A tryptophan sits on a helix at the binding site, in a patch it shares with a histidine, a phenylalanine and several acidic side chains. It belongs to our target, a bacterial protein containing a methylated-DNA-[protein]-cysteine S-methyltransferase DNA binding domain.

The target: MVSYFSNNTSLENRALQIWQVLIGFSYDRKITTYGEIADILGYKGAGTMDRQLGHILHFCSQNKLPPLSVLVVNAETGLPGDGFDSIGDLHKSREKVFNYDWFNLMPPTPEQFAQSWSVAEENDFNI

The starting nanobody: DVQLQASGGGSVQAGGSLRLSCVASQNISSFYSTGWYRQVPGSQRERVALIHFGDIKYAGSVEGRFTISRDNAKNSIYLQMNNLKPEDSAVYYCRASGEDSYWGQGTQVTVSS

Every structure here, and every verdict on binding, is computed rather than measured. Numbering runs sequentially along each chain, with no antibody scheme.

Initially, the binder's CDR2 loop sets H52 and F53 against target W117, CDR1 lies along target G83, and binder S33, Y37, R95 and S97 hydrogen-bond to target D124.

Does the Y32F, F53L mutant hold the target as well as the start? Yes, and it is predicted to hold better. In CDR1, F32 keeps target H58 and trades G83 for L57. The smaller L53 gives up target D50, R51 and L57 but stays against F84 and W117, suggesting this hydrophobic spot needs no ring. Both edits carry forward.

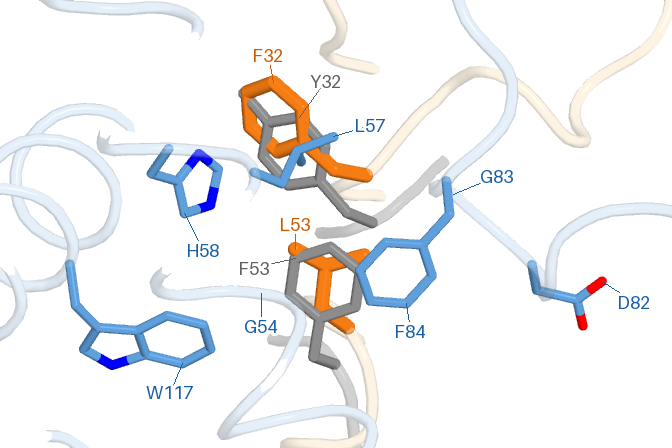
Y32F and F53L near target H58, F84 and W117, with old side chains gray, new ones orange and target residues blue. Dashes in these pictures mark polar contacts in a single prediction; the text counts only contacts that most of the models share.

Do F32Y and H52S strengthen or weaken the complex? They weaken it greatly in the prediction, leaving no reliable pose. Binder H52 had hydrogen-bonded to target H58 and D124 while touching W117 and A120. Since the start already had Y32, serine's short reach is the likelier problem.

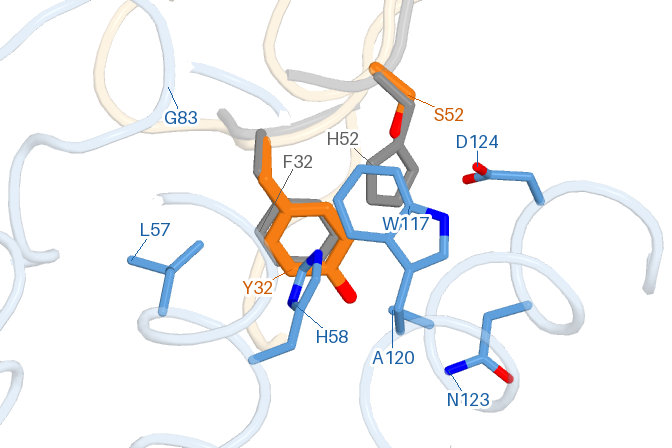
F32Y and H52S on the earlier pose, near target H58, W117 and D124.

Do F32Y and G98S reduce the binder's hold? No, the predicted hold is about the same. Y32 touches target G83 in place of L57, and CDR3 position 98 makes no steady contact either way. A tie leaves the best design so far in place.

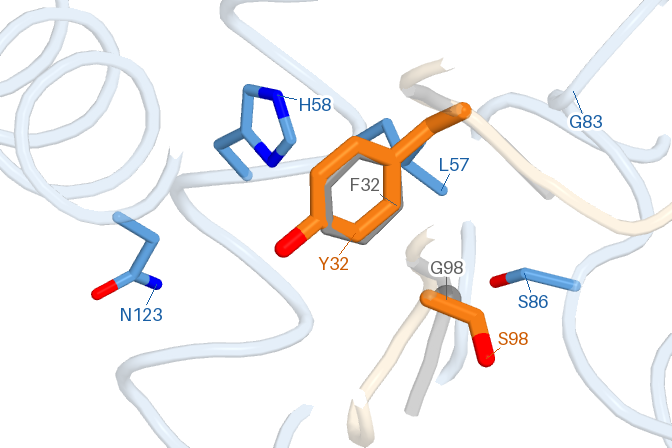
F32Y and G98S with target L57, H58 and G83.

True or false: the F32Y, G54W mutant binds less tightly. True, far less by prediction, and its placement is uncertain. Binder G54, in CDR2, only grazed target D50 and R51. With F32Y just tolerated, tryptophan's bulk is the probable cause.

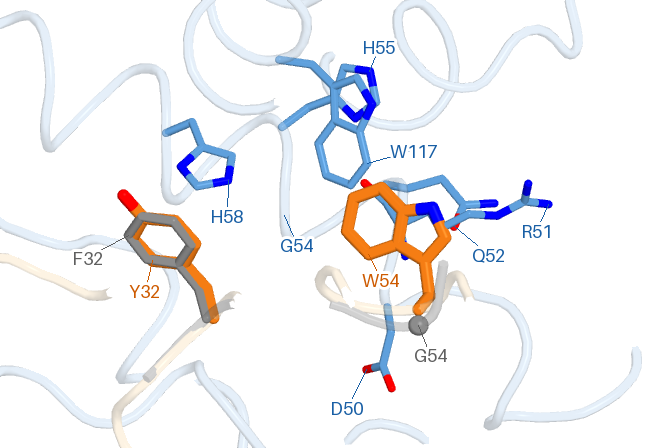
G54W and F32Y on the earlier pose, near target D50, R51 and H58.

Does the S30A, F32Y, G54E, G98S mutant hold on as well? Yes, and the modelled hold improves. In CDR1, A30 extends its packing from target D85 to S86 and I87, while Y32 hydrogen-bonds to target N123. E54 meets target T48 and D50, despite D50's like charge, and S98 brushes target I87. Elsewhere, binder N27 gains a hydrogen bond to target D85, and binder D55 a salt bridge to target R51. No single edit can claim the credit, and all four are kept.

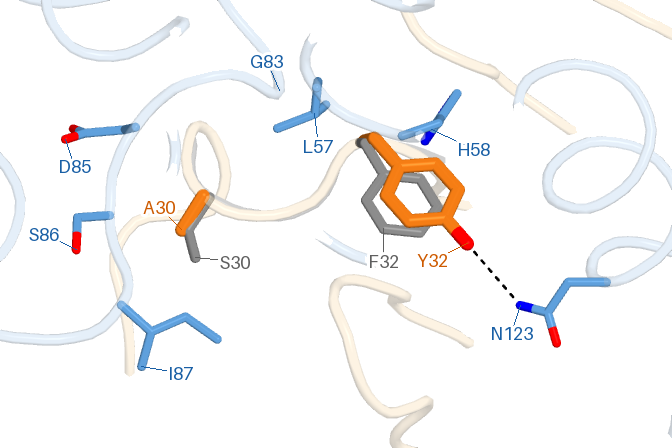
F32Y and S30A with target H58, D85, I87 and N123.

Do N27W and E54D strengthen or weaken the complex? They are predicted to weaken it sharply, with no dependable structure. Tryptophan replaces the CDR1 amide that bonded to target D85, and the shorter aspartate may hold its charge awkwardly near target D50. Either could be responsible.

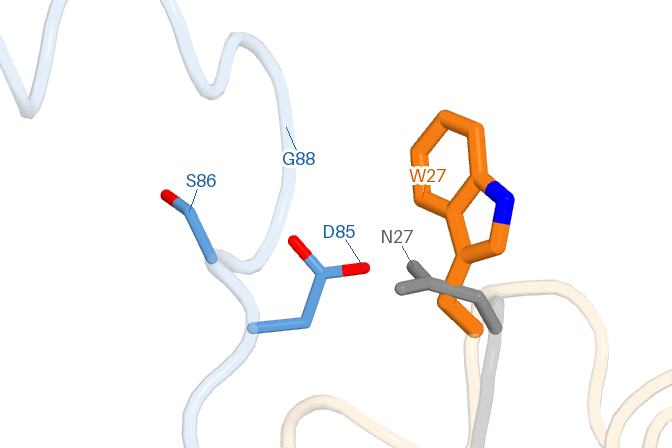
N27W on the earlier pose, near target D85, S86 and G88.

Do F31I and Y32D loosen the hold? Yes, the computed hold falls steeply, and no clear pose emerges. These CDR1 rings had rested on target I87 and H58, respectively. Aspartate offers less packing surface and adds negative charge to an acidic site, which may explain the loss.

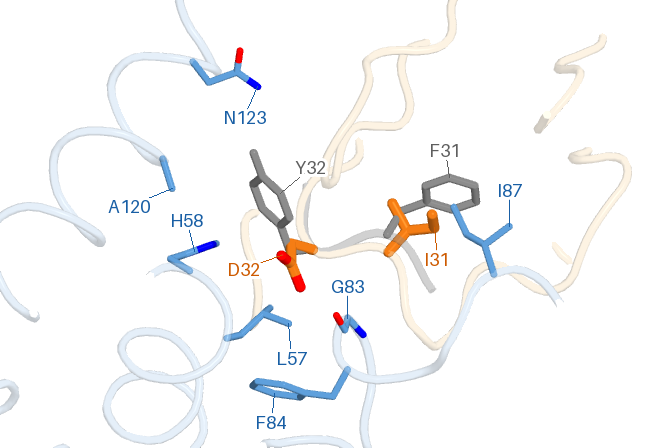
F31I and Y32D on the earlier pose, near target H58, I87 and N123.

True or false: the Y32T, H52L mutant binds less tightly. True, predicted binding is far weaker, with no trustworthy placement. Both original rings contacted target H58. Threonine is much shorter than tyrosine, and leucine cannot reproduce histidine's hydrogen bonds to target H58 and D124, so both may contribute.

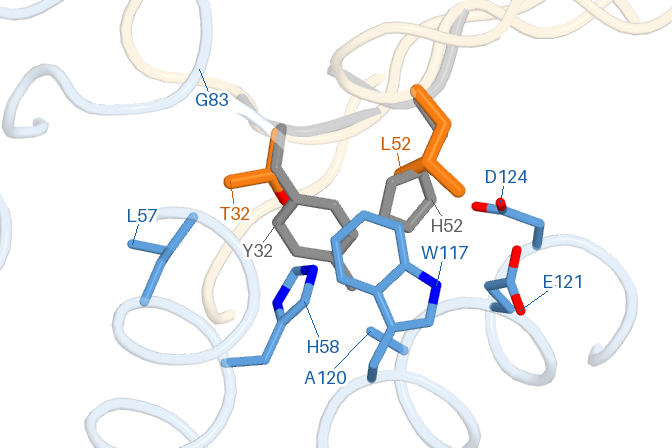
Y32T and H52L on the earlier pose, near target H58, W117 and D124.

Does the F31L, E54S mutant hold on as well as before? Yes, about as well, the prediction says. L31 only skims target G83 and I87, where phenylalanine packed against I87, and S54 loses target T48 and hardly reaches D50. Neither original side chain seems essential, but the edits are not adopted.

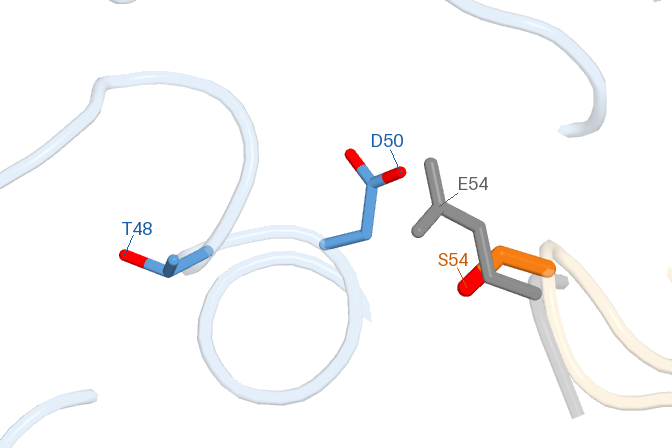
E54S beside target T48 and D50.

Do Y32L and E99V strengthen or weaken the complex? They weaken the modelled complex greatly, and the binder sits differently. L32 loses target H58 and N123. CDR3 position 99, once glancing off target S61, now lies against target Y34, V72, V73 and N74. Those new contacts apparently cannot replace the old arrangement.

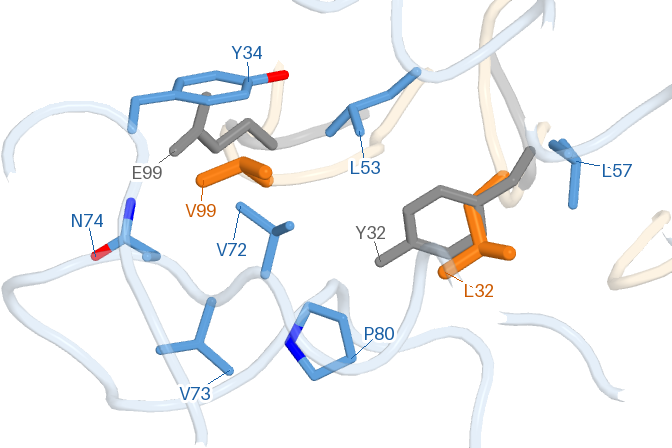
E99V and Y32L near target Y34, L57 and V72, with the old binder laid onto the new pose.

Do N27R and L53R reduce the hold? Yes, severely in the prediction, which finds no convincing pose. Arginine at 27 could plausibly suit its neighbor, target D85. L53, however, lay against target G83, F84 and W117, where burying a long, charged side chain is probably costly.

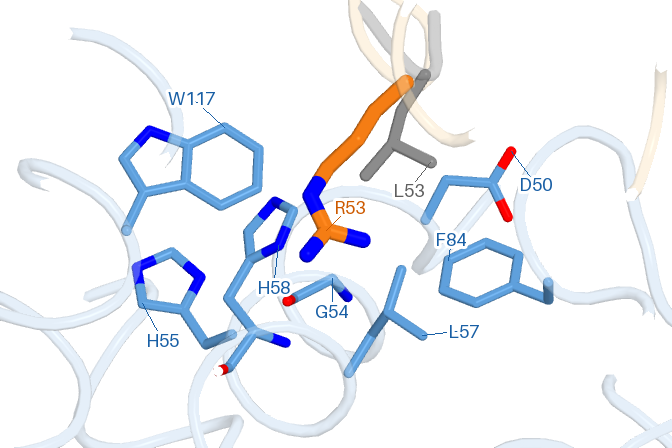
L53R on the earlier pose, near target G54, F84 and W117.

True or false: the N27K, L53I mutant binds less tightly. False, it is predicted to bind more tightly. K27 turns a hydrogen bond with target D85 into a salt bridge. I53 keeps target F84 and W117 while trading G83 for D50 and G54, and binder E54 gains a hydrogen bond to target R51's backbone. Charge pairing and hydrophobic fit may both help, and both edits join the best design so far.

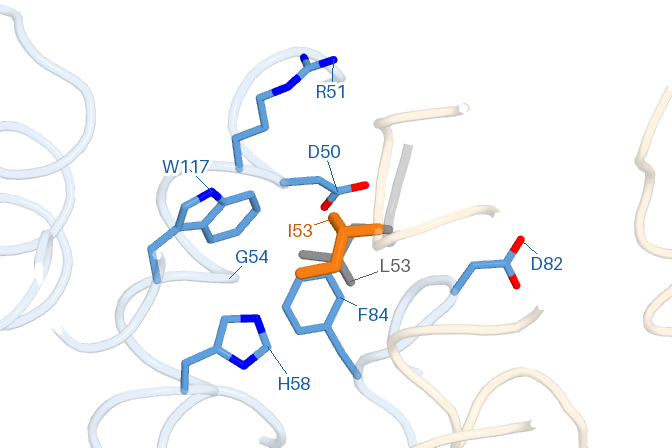
L53I among target D50, G54, F84 and W117.

Does the F31E, S33G mutant still hold on as well? No, its expected hold is much poorer and its position unresolved. Glycine removes the CDR1 hydroxyl that bonded to target D124, while glutamate puts a charge where phenylalanine covered target I87. Either change could hurt.

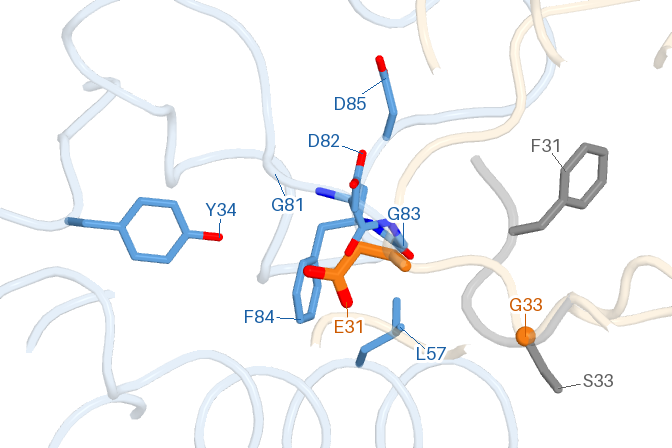
F31E and S33G on the earlier pose, near target G83, F84 and D85.

Do S29R and D55Y strengthen or weaken the complex? Neither, as modelled. In CDR1, R29 keeps the backbone hydrogen bonds to target G83, F84 and D85 and forms a salt bridge with D85. In CDR2, Y55 exchanges the salt bridge to target R51 for contacts with W117 and E121, and binder K57 loses its own bridge to target E121. Gains and losses seem to cancel, and neither edit is kept.

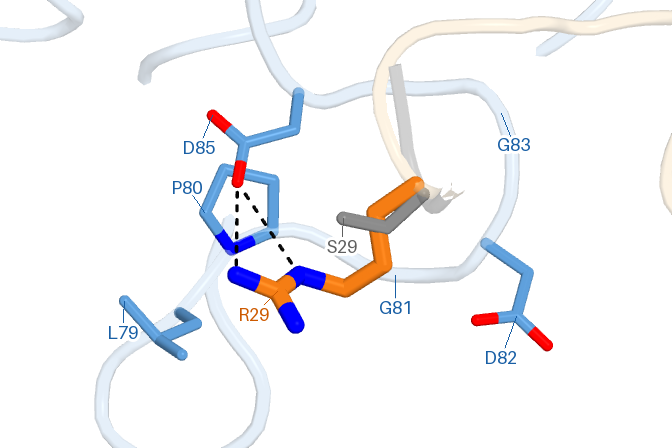
S29R beside target L79, G83 and D85.

Do I53S and D55E loosen the hold? Yes, the predicted loss is large, with no settled pose. Glutamate preserves the charge that paired with target R51, so suspicion falls mainly on serine, likely too small and polar to replace isoleucine against target F84 and W117.

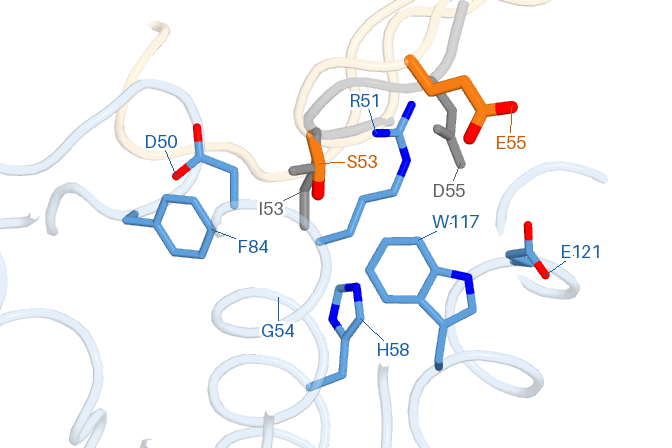
I53S and D55E on the earlier pose, near target R51, F84 and W117.

True or false: the A30L, Y32G mutant binds less tightly. True, computed binding drops a long way, and the geometry is doubtful. Glycine removes the ring lying on target L57 and H58, while leucine may crowd target D85, S86 and I87, where alanine fitted.

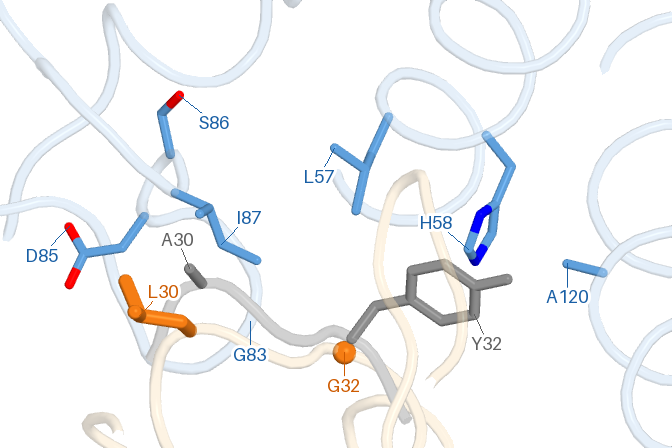
A30L and Y32G with target L57, H58, D85 and I87.

Does the F31Q, I53E, E54Y, R95S mutant hold on as well? No, it is predicted to hold far less well and cannot be placed reliably. Polar residues replace the binder's hydrophobic contacts with target I87, F84 and W117. Y54 cannot form glutamate's salt bridge to target R51, and CDR3 loses the arginine that bonded to the backbone of target N123, D124 and N126. The blame cannot be divided.

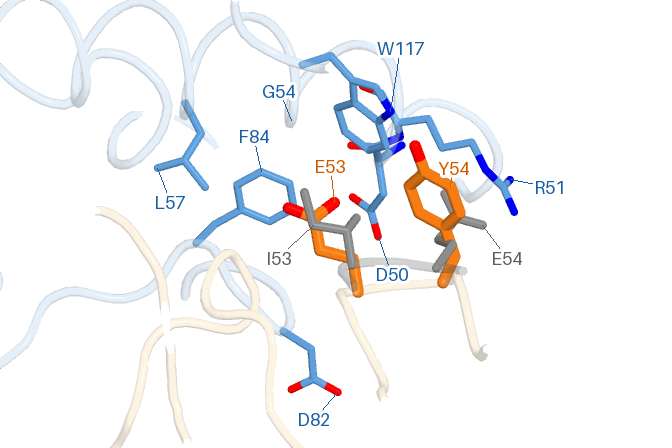
E54Y and I53E on the earlier pose, near target D50, R51 and W117.

Do Y32H and R95H strengthen or weaken the complex? They weaken it greatly by prediction, leaving no credible pose. Histidine may cover target L57 and H58 less well than tyrosine, and probably lacks arginine's reach to the backbone around target D124.

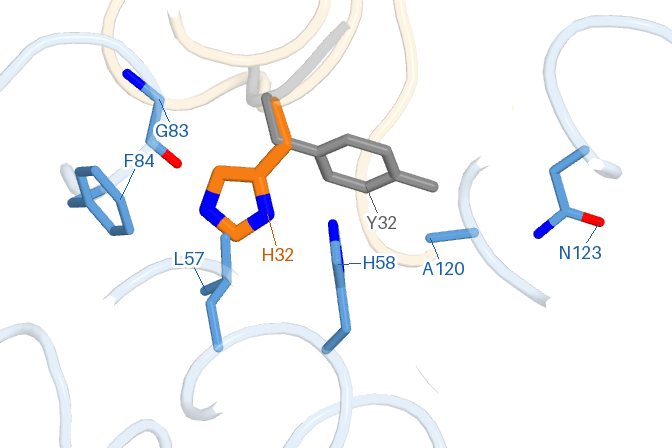
Y32H on the earlier pose, near target L57, H58 and N123.

The overall best design is the one that gained N27K and L53I: DVQLQASGGGSVQAGGSLRLSCVASQKISAFYSTGWYRQVPGSQRERVALIHIEDIKYAGSVEGRFTISRDNAKNSIYLQMNNLKPEDSAVYYCRASSEDSYWGQGTQVTVSS

It differs from the start by N27K, S30A, F53I, G54E and G98S, with tyrosine restored at 32. It is predicted to bind far better than the start, through a confidently modelled interface.

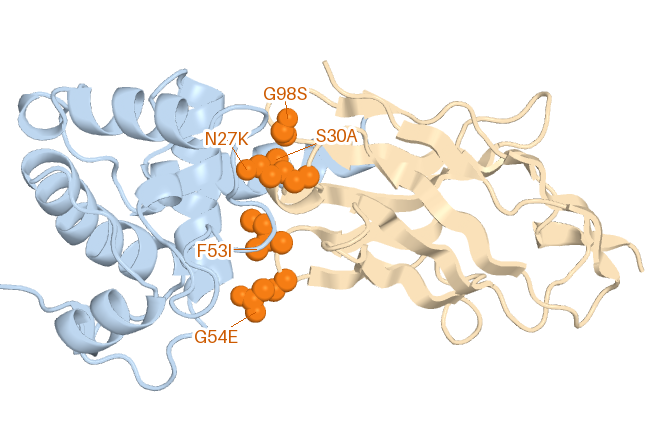
The final complex, with the target pale blue, the binder pale orange and side chains that differ from the start as orange spheres.

So what does this target want? The predictions favor a hydrophobic side chain at binder position 53, such as isoleucine or leucine, against target F84 and W117. Beside it, they favor histidine at 52, bonding to target H58 and D124, and tyrosine or phenylalanine at 32, resting on H58.

Around that core, the favored design pairs binder K27 with target D85, E54 and D55 with target R51, and K57 with target E121. It keeps position 30 small, the backbone of 29 along target G83 to D85, and S33 and R95 bonded to target D124. Positions 29, 31, 54, 55 and 98 allow some variety.

The predictions argue against charged or small polar residues at 53, bulky rings at 54, replacing H52, and giving up the six-membered ring at 32. Since every mutant combines edits, each of these preferences remains an inference.